Side-chain changes in a nanobody against a YtkA-like protein

The target was a YtkA-like domain-containing protein from Bacillales, and the binder was a nanobody.

Target sequence: MNKIKGFYLLAALTIAITGCGKAKSTTSNTSSFTPTLEVAYVVKDDAVTLSFTTDLKISKEHYDQQRVEGEGHIHISLDKGDKIVVTEKQKVLDHLSKGTHEVKISLHNNDHTPYDVSKTVTFDVK

Starting nanobody sequence: QVQLVETGGGLVQPGGSLRLSCTASGFTFRLSDMYWVRQAPGKGLEWLSGISGDDDTESYARSVKGRFTISRDNAKNTLYLQMNSLQPDDTAVYFCMKKKEGPSGDPPNENWGQGTQVTVSS

Predicted starting complex, target first:
Amino acid sequence: MNKIKGFYLLAALTIAITGCGKAKSTTSNTSSFTPTLEVAYVVKDDAVTLSFTTDLKISKEHYDQQRVEGEGHIHISLDKGDKIVVTEKQKVLDHLSKGTHEVKISLHNNDHTPYDVSKTVTFDVK
Amino acid sequence: QVQLVETGGGLVQPGGSLRLSCTASGFTFRLSDMYWVRQAPGKGLEWLSGISGDDDTESYARSVKGRFTISRDNAKNTLYLQMNSLQPDDTAVYFCMKKKEGPSGDPPNENWGQGTQVTVSS
Repeated sequence: MNKIKGFYLLAALTIAITGCGKAKSTTSNTSSFTPTLEVAYVVKDDAVTLSFTTDLKISKEHYDQQRVEGEGHIHISLDKGDKIVVTEKQKVLDHLSKGTHEVKISLHNNDHTPYDVSKTVTFDVK
Repeated sequence: QVQLVETGGGLVQPGGSLRLSCTASGFTFRLSDMYWVRQAPGKGLEWLSGISGDDDTESYARSVKGRFTISRDNAKNTLYLQMNSLQPDDTAVYFCMKKKEGPSGDPPNENWGQGTQVTVSS
């Protein structure tokens, strides 16, 4: 959030969906696939390790590309802060202040549209 | 090609208000995290406010909280900053910025507009 860098232009590969048939939908997840999500956490000192159990195939390779049913990635938000993208099954958040913290975890398609699956975990740092 | 065009800057007296607009194209606006950032003369970049593409959660820097309001209109692909109670210290070039987080281990991608000048002077 407070780290603002100058301009950096990186050409992103964008794969356009060229479709015959149905128009692009703006509705939320209408897939027959609804992933499961369980979140475990371990707090140690000023850090938390979050572990994600899901049948969603976590795909760094197809990140920011068109949907592939059953693929996607994880968004997390600490204390309603900036989004953190996770393309692994575990994330460490460190340097946490003492007190109660809230982390929202949600599952998203490769194109960042939601699966409408989320969990919120709350924990204390002593 | 991502394009962000800021408008609505100008000269305003202390205590006045302005509404900035940022018209966006070349990306899926409704899903994107969007930000306002300013640069005062001789100063570095200062983050002001953001709105999440996931759930429209708004965030504000302490220096502008209560005076500035971020919002967006997804049908018009337009980001807004309502600025009230402007002070001379708010004089700056104001940029809208799109940030897309990279996958784990990769840096984020940022796209910036050209900026619009806001001058608060009596």

Numbering ran sequentially along each chain, with no antibody scheme. The site on the target spanned strand residues such as H75 and V85 and loop residues such as K60, Y63, D64, K83, T87, E88 and H112 to P114. The nanobody met it with all three binding loops, CDR1 to CDR3. All structures and outcomes here were computed, and none was checked by measurement.

Each round altered the running best, initially the starting nanobody. In round 1, K100N/S104N in CDR3 ranked far lower. Binder K100 had formed a salt bridge with target D64, while binder S104 had hydrogen-bonded to target K60, V85, T87 and E88. The variant could not be placed reliably, and neither change could be blamed alone.

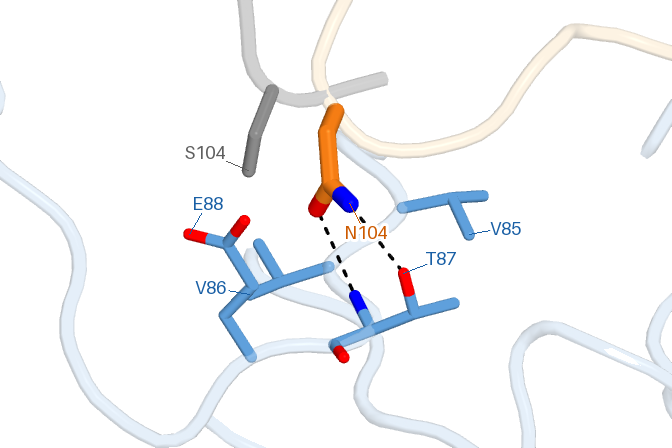
S104N is shown by target V85, T87 and E88, with the old side chain in gray, the new one in orange and target residues in blue. These views use one predicted model apiece and draw its polar contacts as dashes; the text goes by what most predictions agree on, which may be fewer bonds.

Round 2, D54T/D106Y, was predicted to be very harmful. Binder D54 in CDR2 had made a hydrogen bond to target H75 and a salt bridge to K83, and binder D106 in CDR3 had paired with target K60. No dependable complex emerged, perhaps because two lysines each lost an acidic partner.

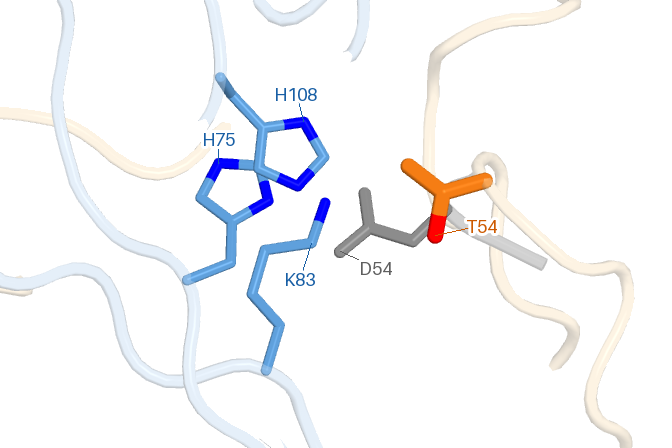
D54T is overlaid on the earlier pose beside target H75, K83 and H108.

In round 3, the CDR2 pair D54Q/T57W made binding much less likely, by the model. Glutamine lacked the charge that had paired with target K83, and tryptophan added bulk where threonine had only grazed target K80. Either could have mattered, as the variant's placement was uncertain.

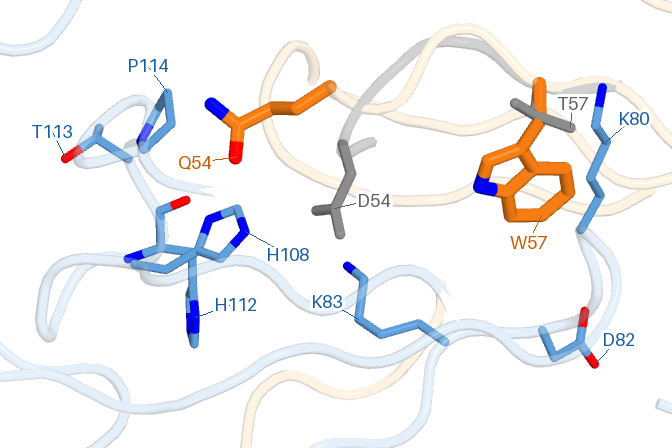
D54Q/T57W is laid onto the earlier pose near target K80, D82, K83 and H108.

E101Q/S104Y, in round 4, was expected to hurt badly. Binder E101 in CDR3 had rested against target V85 and made a backbone hydrogen bond with Y63. Glutamine could in principle keep both, whereas tyrosine might not fit the serine's polar network, but no trustworthy structure was available to test that reading.

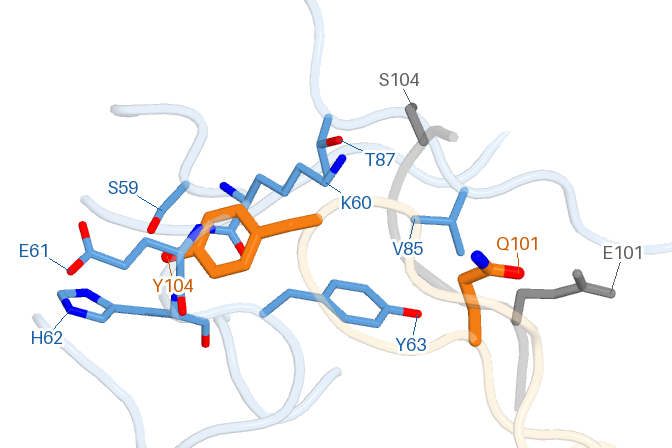
E101Q/S104Y is superimposed on the earlier pose with target K60, Y63, V85 and T87.

Round 5 reversed a CDR3 charge with E110K and ranked far lower. The glutamate had made no consistent contact with the target, and the variant had no clear binding mode, so contacts did not explain the result.

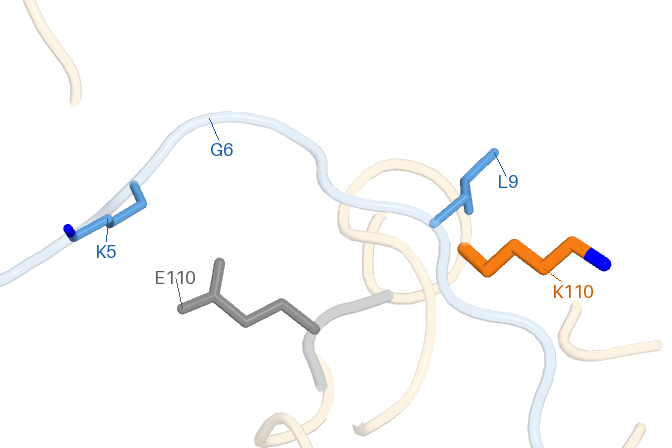
E110K is overlaid on the earlier pose with target K5, G6 and L9.

The prediction for D106N in round 6 was that it would hurt greatly. Asparagine kept roughly the shape of aspartate but lacked the charge for its salt bridge with target K60, and the complex became uncertain. Such a close substitution suggested that the charge itself mattered.

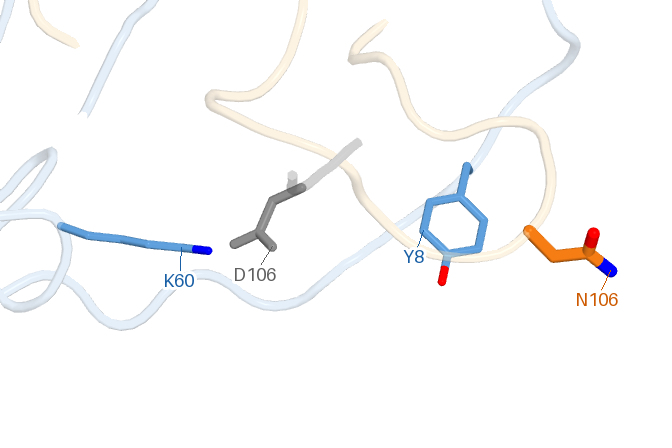
D106N is laid onto the earlier pose near target Y8 and K60.

In round 7, K100Q ranked higher and became the running best. The lysine's salt bridge with target D64 gave way to glutamine hydrogen bonds with target Y63 and H112, plus packing against H112. The nanobody shifted, and its S104 lost a hydrogen bond to the backbone of target V85. An amide can both donate and accept hydrogen bonds, which may have suited these two polar rings well enough to outweigh the losses.

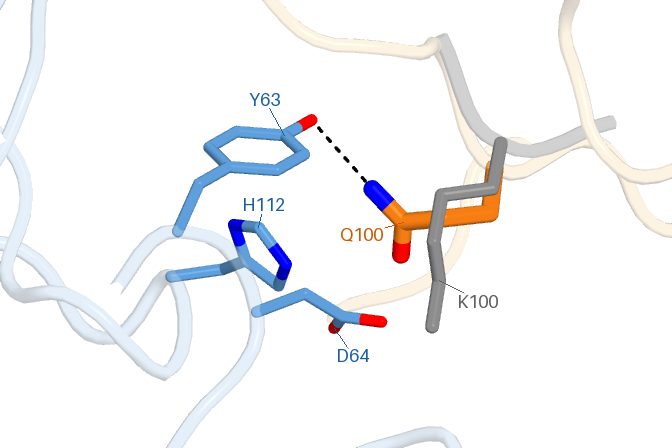
K100Q is shown with target Y63, D64 and H112.

Round 8 added L31Y/Y35R in CDR1, which was predicted to be helpful, and both changes were carried forward with Q100. Leucine had only brushed target D111 and T113, whereas tyrosine lay against T113 and P114. Binder position 35 stayed in marginal contact with target D82. The pose shifted, and binder Q100 gained packing against target D64. Aromatic rings often sit well on proline, making Y31 a plausible contributor, but neither change was tested alone.

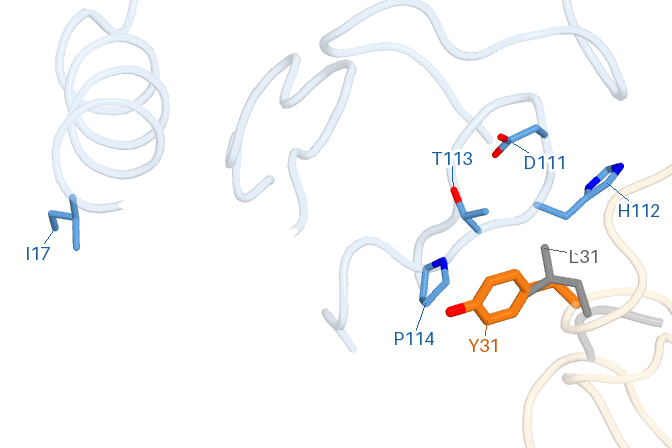
L31Y is shown beside target D111, H112, T113 and P114.

With P103E in round 9, the nanobody was far less likely to bind, by the model. This CDR3 proline had nestled against target K60, Y63 and T87, and the variant found no convincing position. Proline's compact ring and restricted backbone may have provided a fit that flexible glutamate could not, even with a lysine nearby.

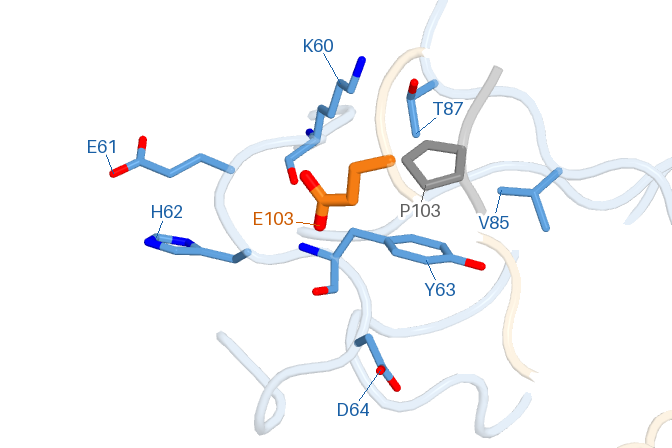
P103E is overlaid on the earlier pose among target K60, Y63 and T87.

Round 10 tried S104Y alone, and it ranked much lower. In the running best, the serine hydrogen-bonded to target E88. Tyrosine lost that bond and made only a backbone-to-backbone hydrogen bond with target V85, suggesting that its ring found no useful partner.

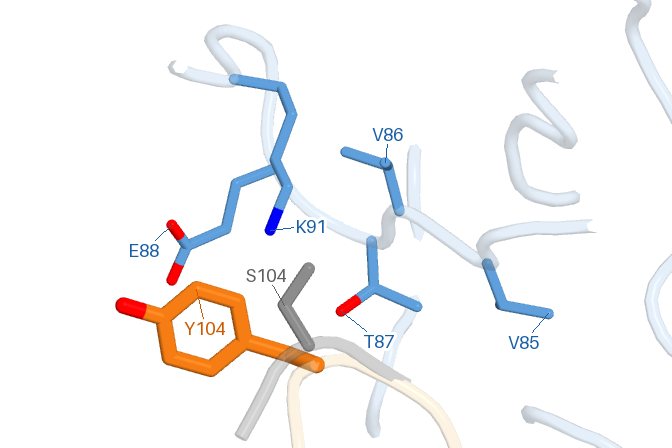
S104Y is shown with target V85, V86, T87 and E88.

S104R followed in round 11 and was predicted to be very harmful. Arginine might have paired with target E88, the serine's partner, but no reliable complex was obtained. Its length, or its positive charge near target K60, may have been the obstacle.

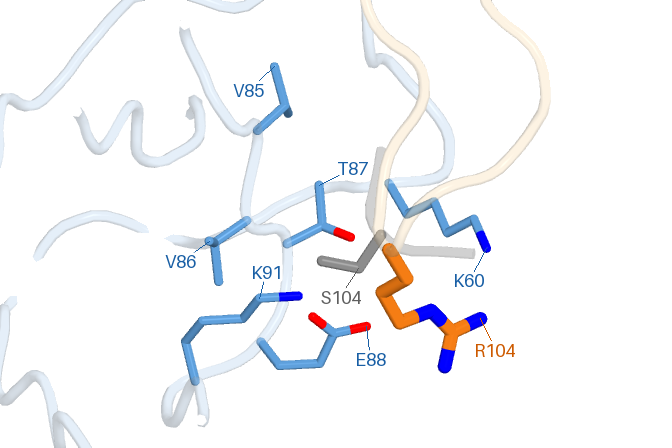
S104R is superimposed on the earlier pose near target K60, T87, E88 and K91.

In round 12, S104D was expected to help, and it joined the running best. Where serine had bonded to target E88, aspartate formed a salt bridge with target K60, hydrogen bonds to the side chain and backbone of T87, and a backbone-to-backbone bond with V85. It also packed along target V86 to E88. A short, charged hydrogen-bond acceptor apparently suited this spot enough to offset the nearby negative charge of E88 and the loss of binder P103's packing against target T87.

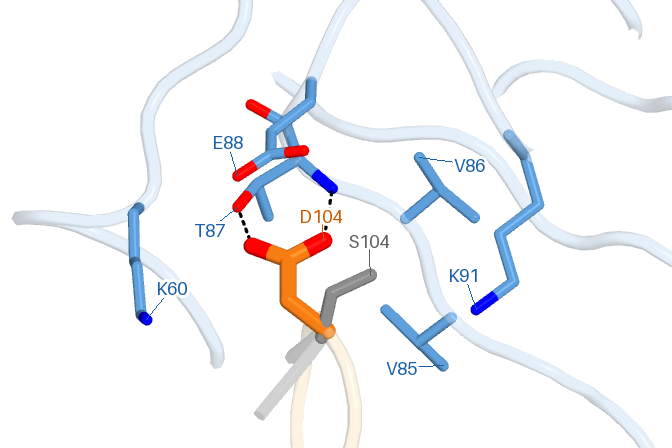
S104D is shown among target K60, V85, V86, T87 and E88.

Round 13, D104W, ranked far lower. Tryptophan lay against target I58, S59, K60, Y63 and T87 and kept a hydrogen bond to T87. However, the nanobody shifted, and target K60 lost its salt bridges to both binder positions 104 and 106. Broad packing seemed a poor substitute for those charge pairs.

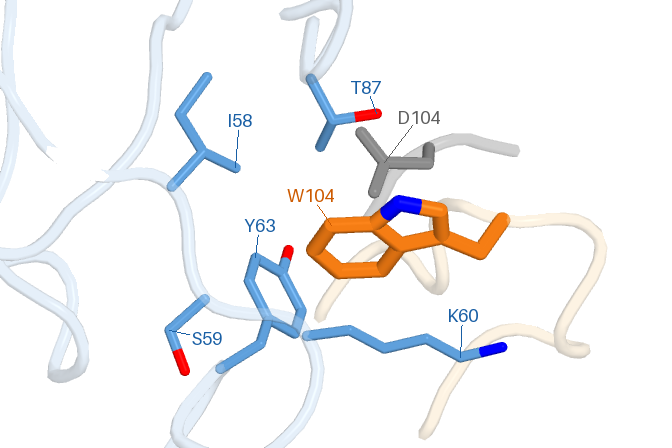
D104W is shown by target I58, K60, Y63 and T87, with the old binder laid onto the new pose.

D54Q/P103W was expected to hurt severely in round 14. The nanobody adopted a different pose, in which its position 54 left target H75 and K83 for I84, and its position 103 left target K60 and Y63 for S77. Both sets of contacts were lost together, so their effects could not be separated.

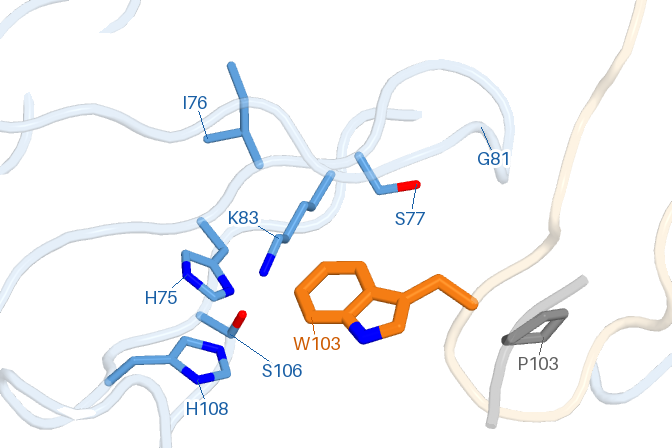
P103W is shown near target H75, S77 and K83, with the old binder overlaid on the new pose.

In round 15, D54E ranked lower. Glutamate kept the hydrogen bond to target H75, the salt bridge to K83 and the packing against both, while binder T28 gained contact with target T113. These contacts did not account for the decline, though the longer side chain may have been costlier to hold in place.

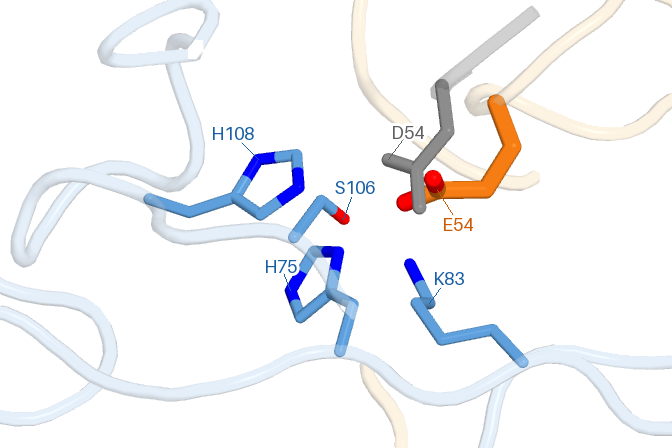
D54E is shown with target H75, K83, S106 and H108.

Round 16 brought R30L in CDR1, which was predicted to be harmless but no improvement, and it was not kept. Neither arginine nor leucine engaged the target consistently, which fitted the neutral outcome.

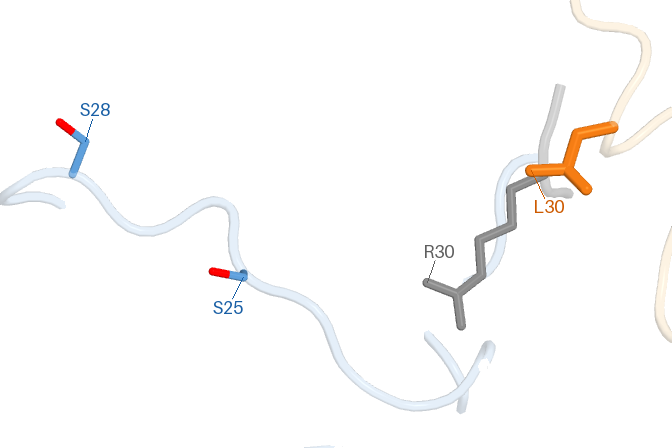
R30L is shown with target S25 and S28.

Q100R, in round 17, ranked about level with the running best, so glutamine stayed. Arginine kept the packing against target D64 and H112 and the hydrogen bond to H112. It gained a salt bridge to D64, but lost the bond to Y63 and came close to the like charge of target K83. Elsewhere, binder D55 paired with target K104, and binder E101 packed against K83. Gains and losses may have cancelled. Both glutamine and arginine reached H112, unlike the original lysine, hinting that this contact mattered more than charge.

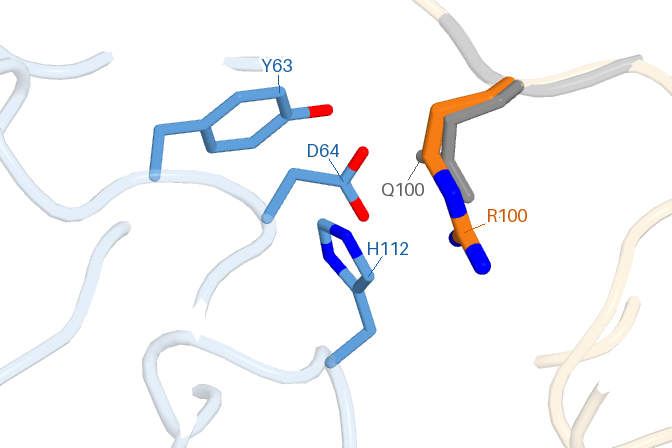
Q100R is shown by target Y63, D64 and H112, with the old binder laid onto the new pose.

In round 18, T57F made binding far less likely, by the model. The CDR2 threonine had only skimmed target K80, and the variant could not be positioned with confidence. So slight a contact did not explain the drop, though an aromatic ring might have disturbed the loop, which would also fit the earlier variant containing T57W.

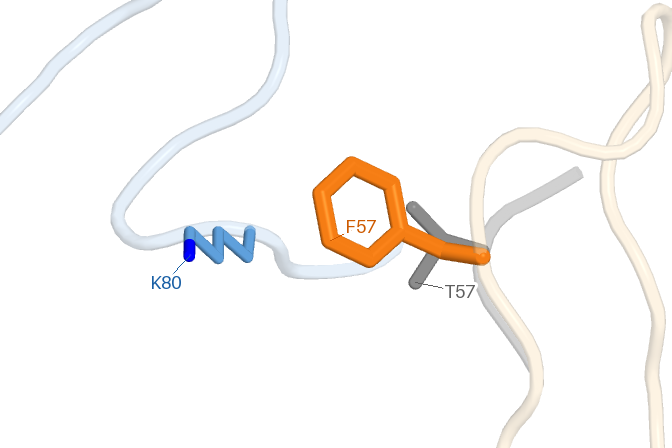
T57F is overlaid on the earlier pose beside target K80.

The best design overall was the one from round 12, carrying L31Y/Y35R/K100Q/S104D. It ranked far higher than the start, and its interface was predicted with confidence.

Final nanobody sequence: QVQLVETGGGLVQPGGSLRLSCTASGFTFRYSDMRWVRQAPGKGLEWLSGISGDDDTESYARSVKGRFTISRDNAKNTLYLQMNSLQPDDTAVYFCMKKQEGPDGDPPNENWGQGTQVTVSS

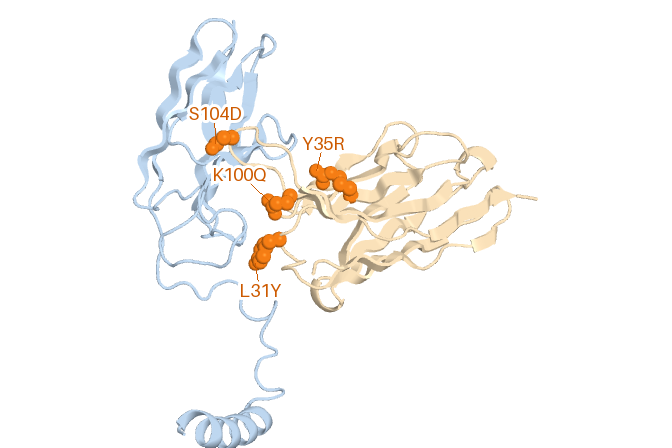
The whole final complex is shown with the target in pale blue, the binder in pale orange and the side chains that differ from the start as orange spheres.

Taken together, the predictions favored short acidic side chains facing the target's lysines: binder D33 and D54 at target K83, and binder D104 and D106 at target K60. D54 also hydrogen-bonded to target H75, and D104 to target T87, while D33 was never varied. At binder position 100 they favored a polar side chain able to reach target H112, either glutamine or arginine, and at 103 a proline against target K60 and Y63. Binder Y31 against target T113 and P114 was supported only in combination with R35. The changes to avoid, by the model, were neutralizing D106, lengthening D54, replacing P103, and putting a bulky or positive residue at 104. An aromatic at 57 and a lysine at 110 were also strongly disfavored, even though those binder positions had made little or no contact with the target.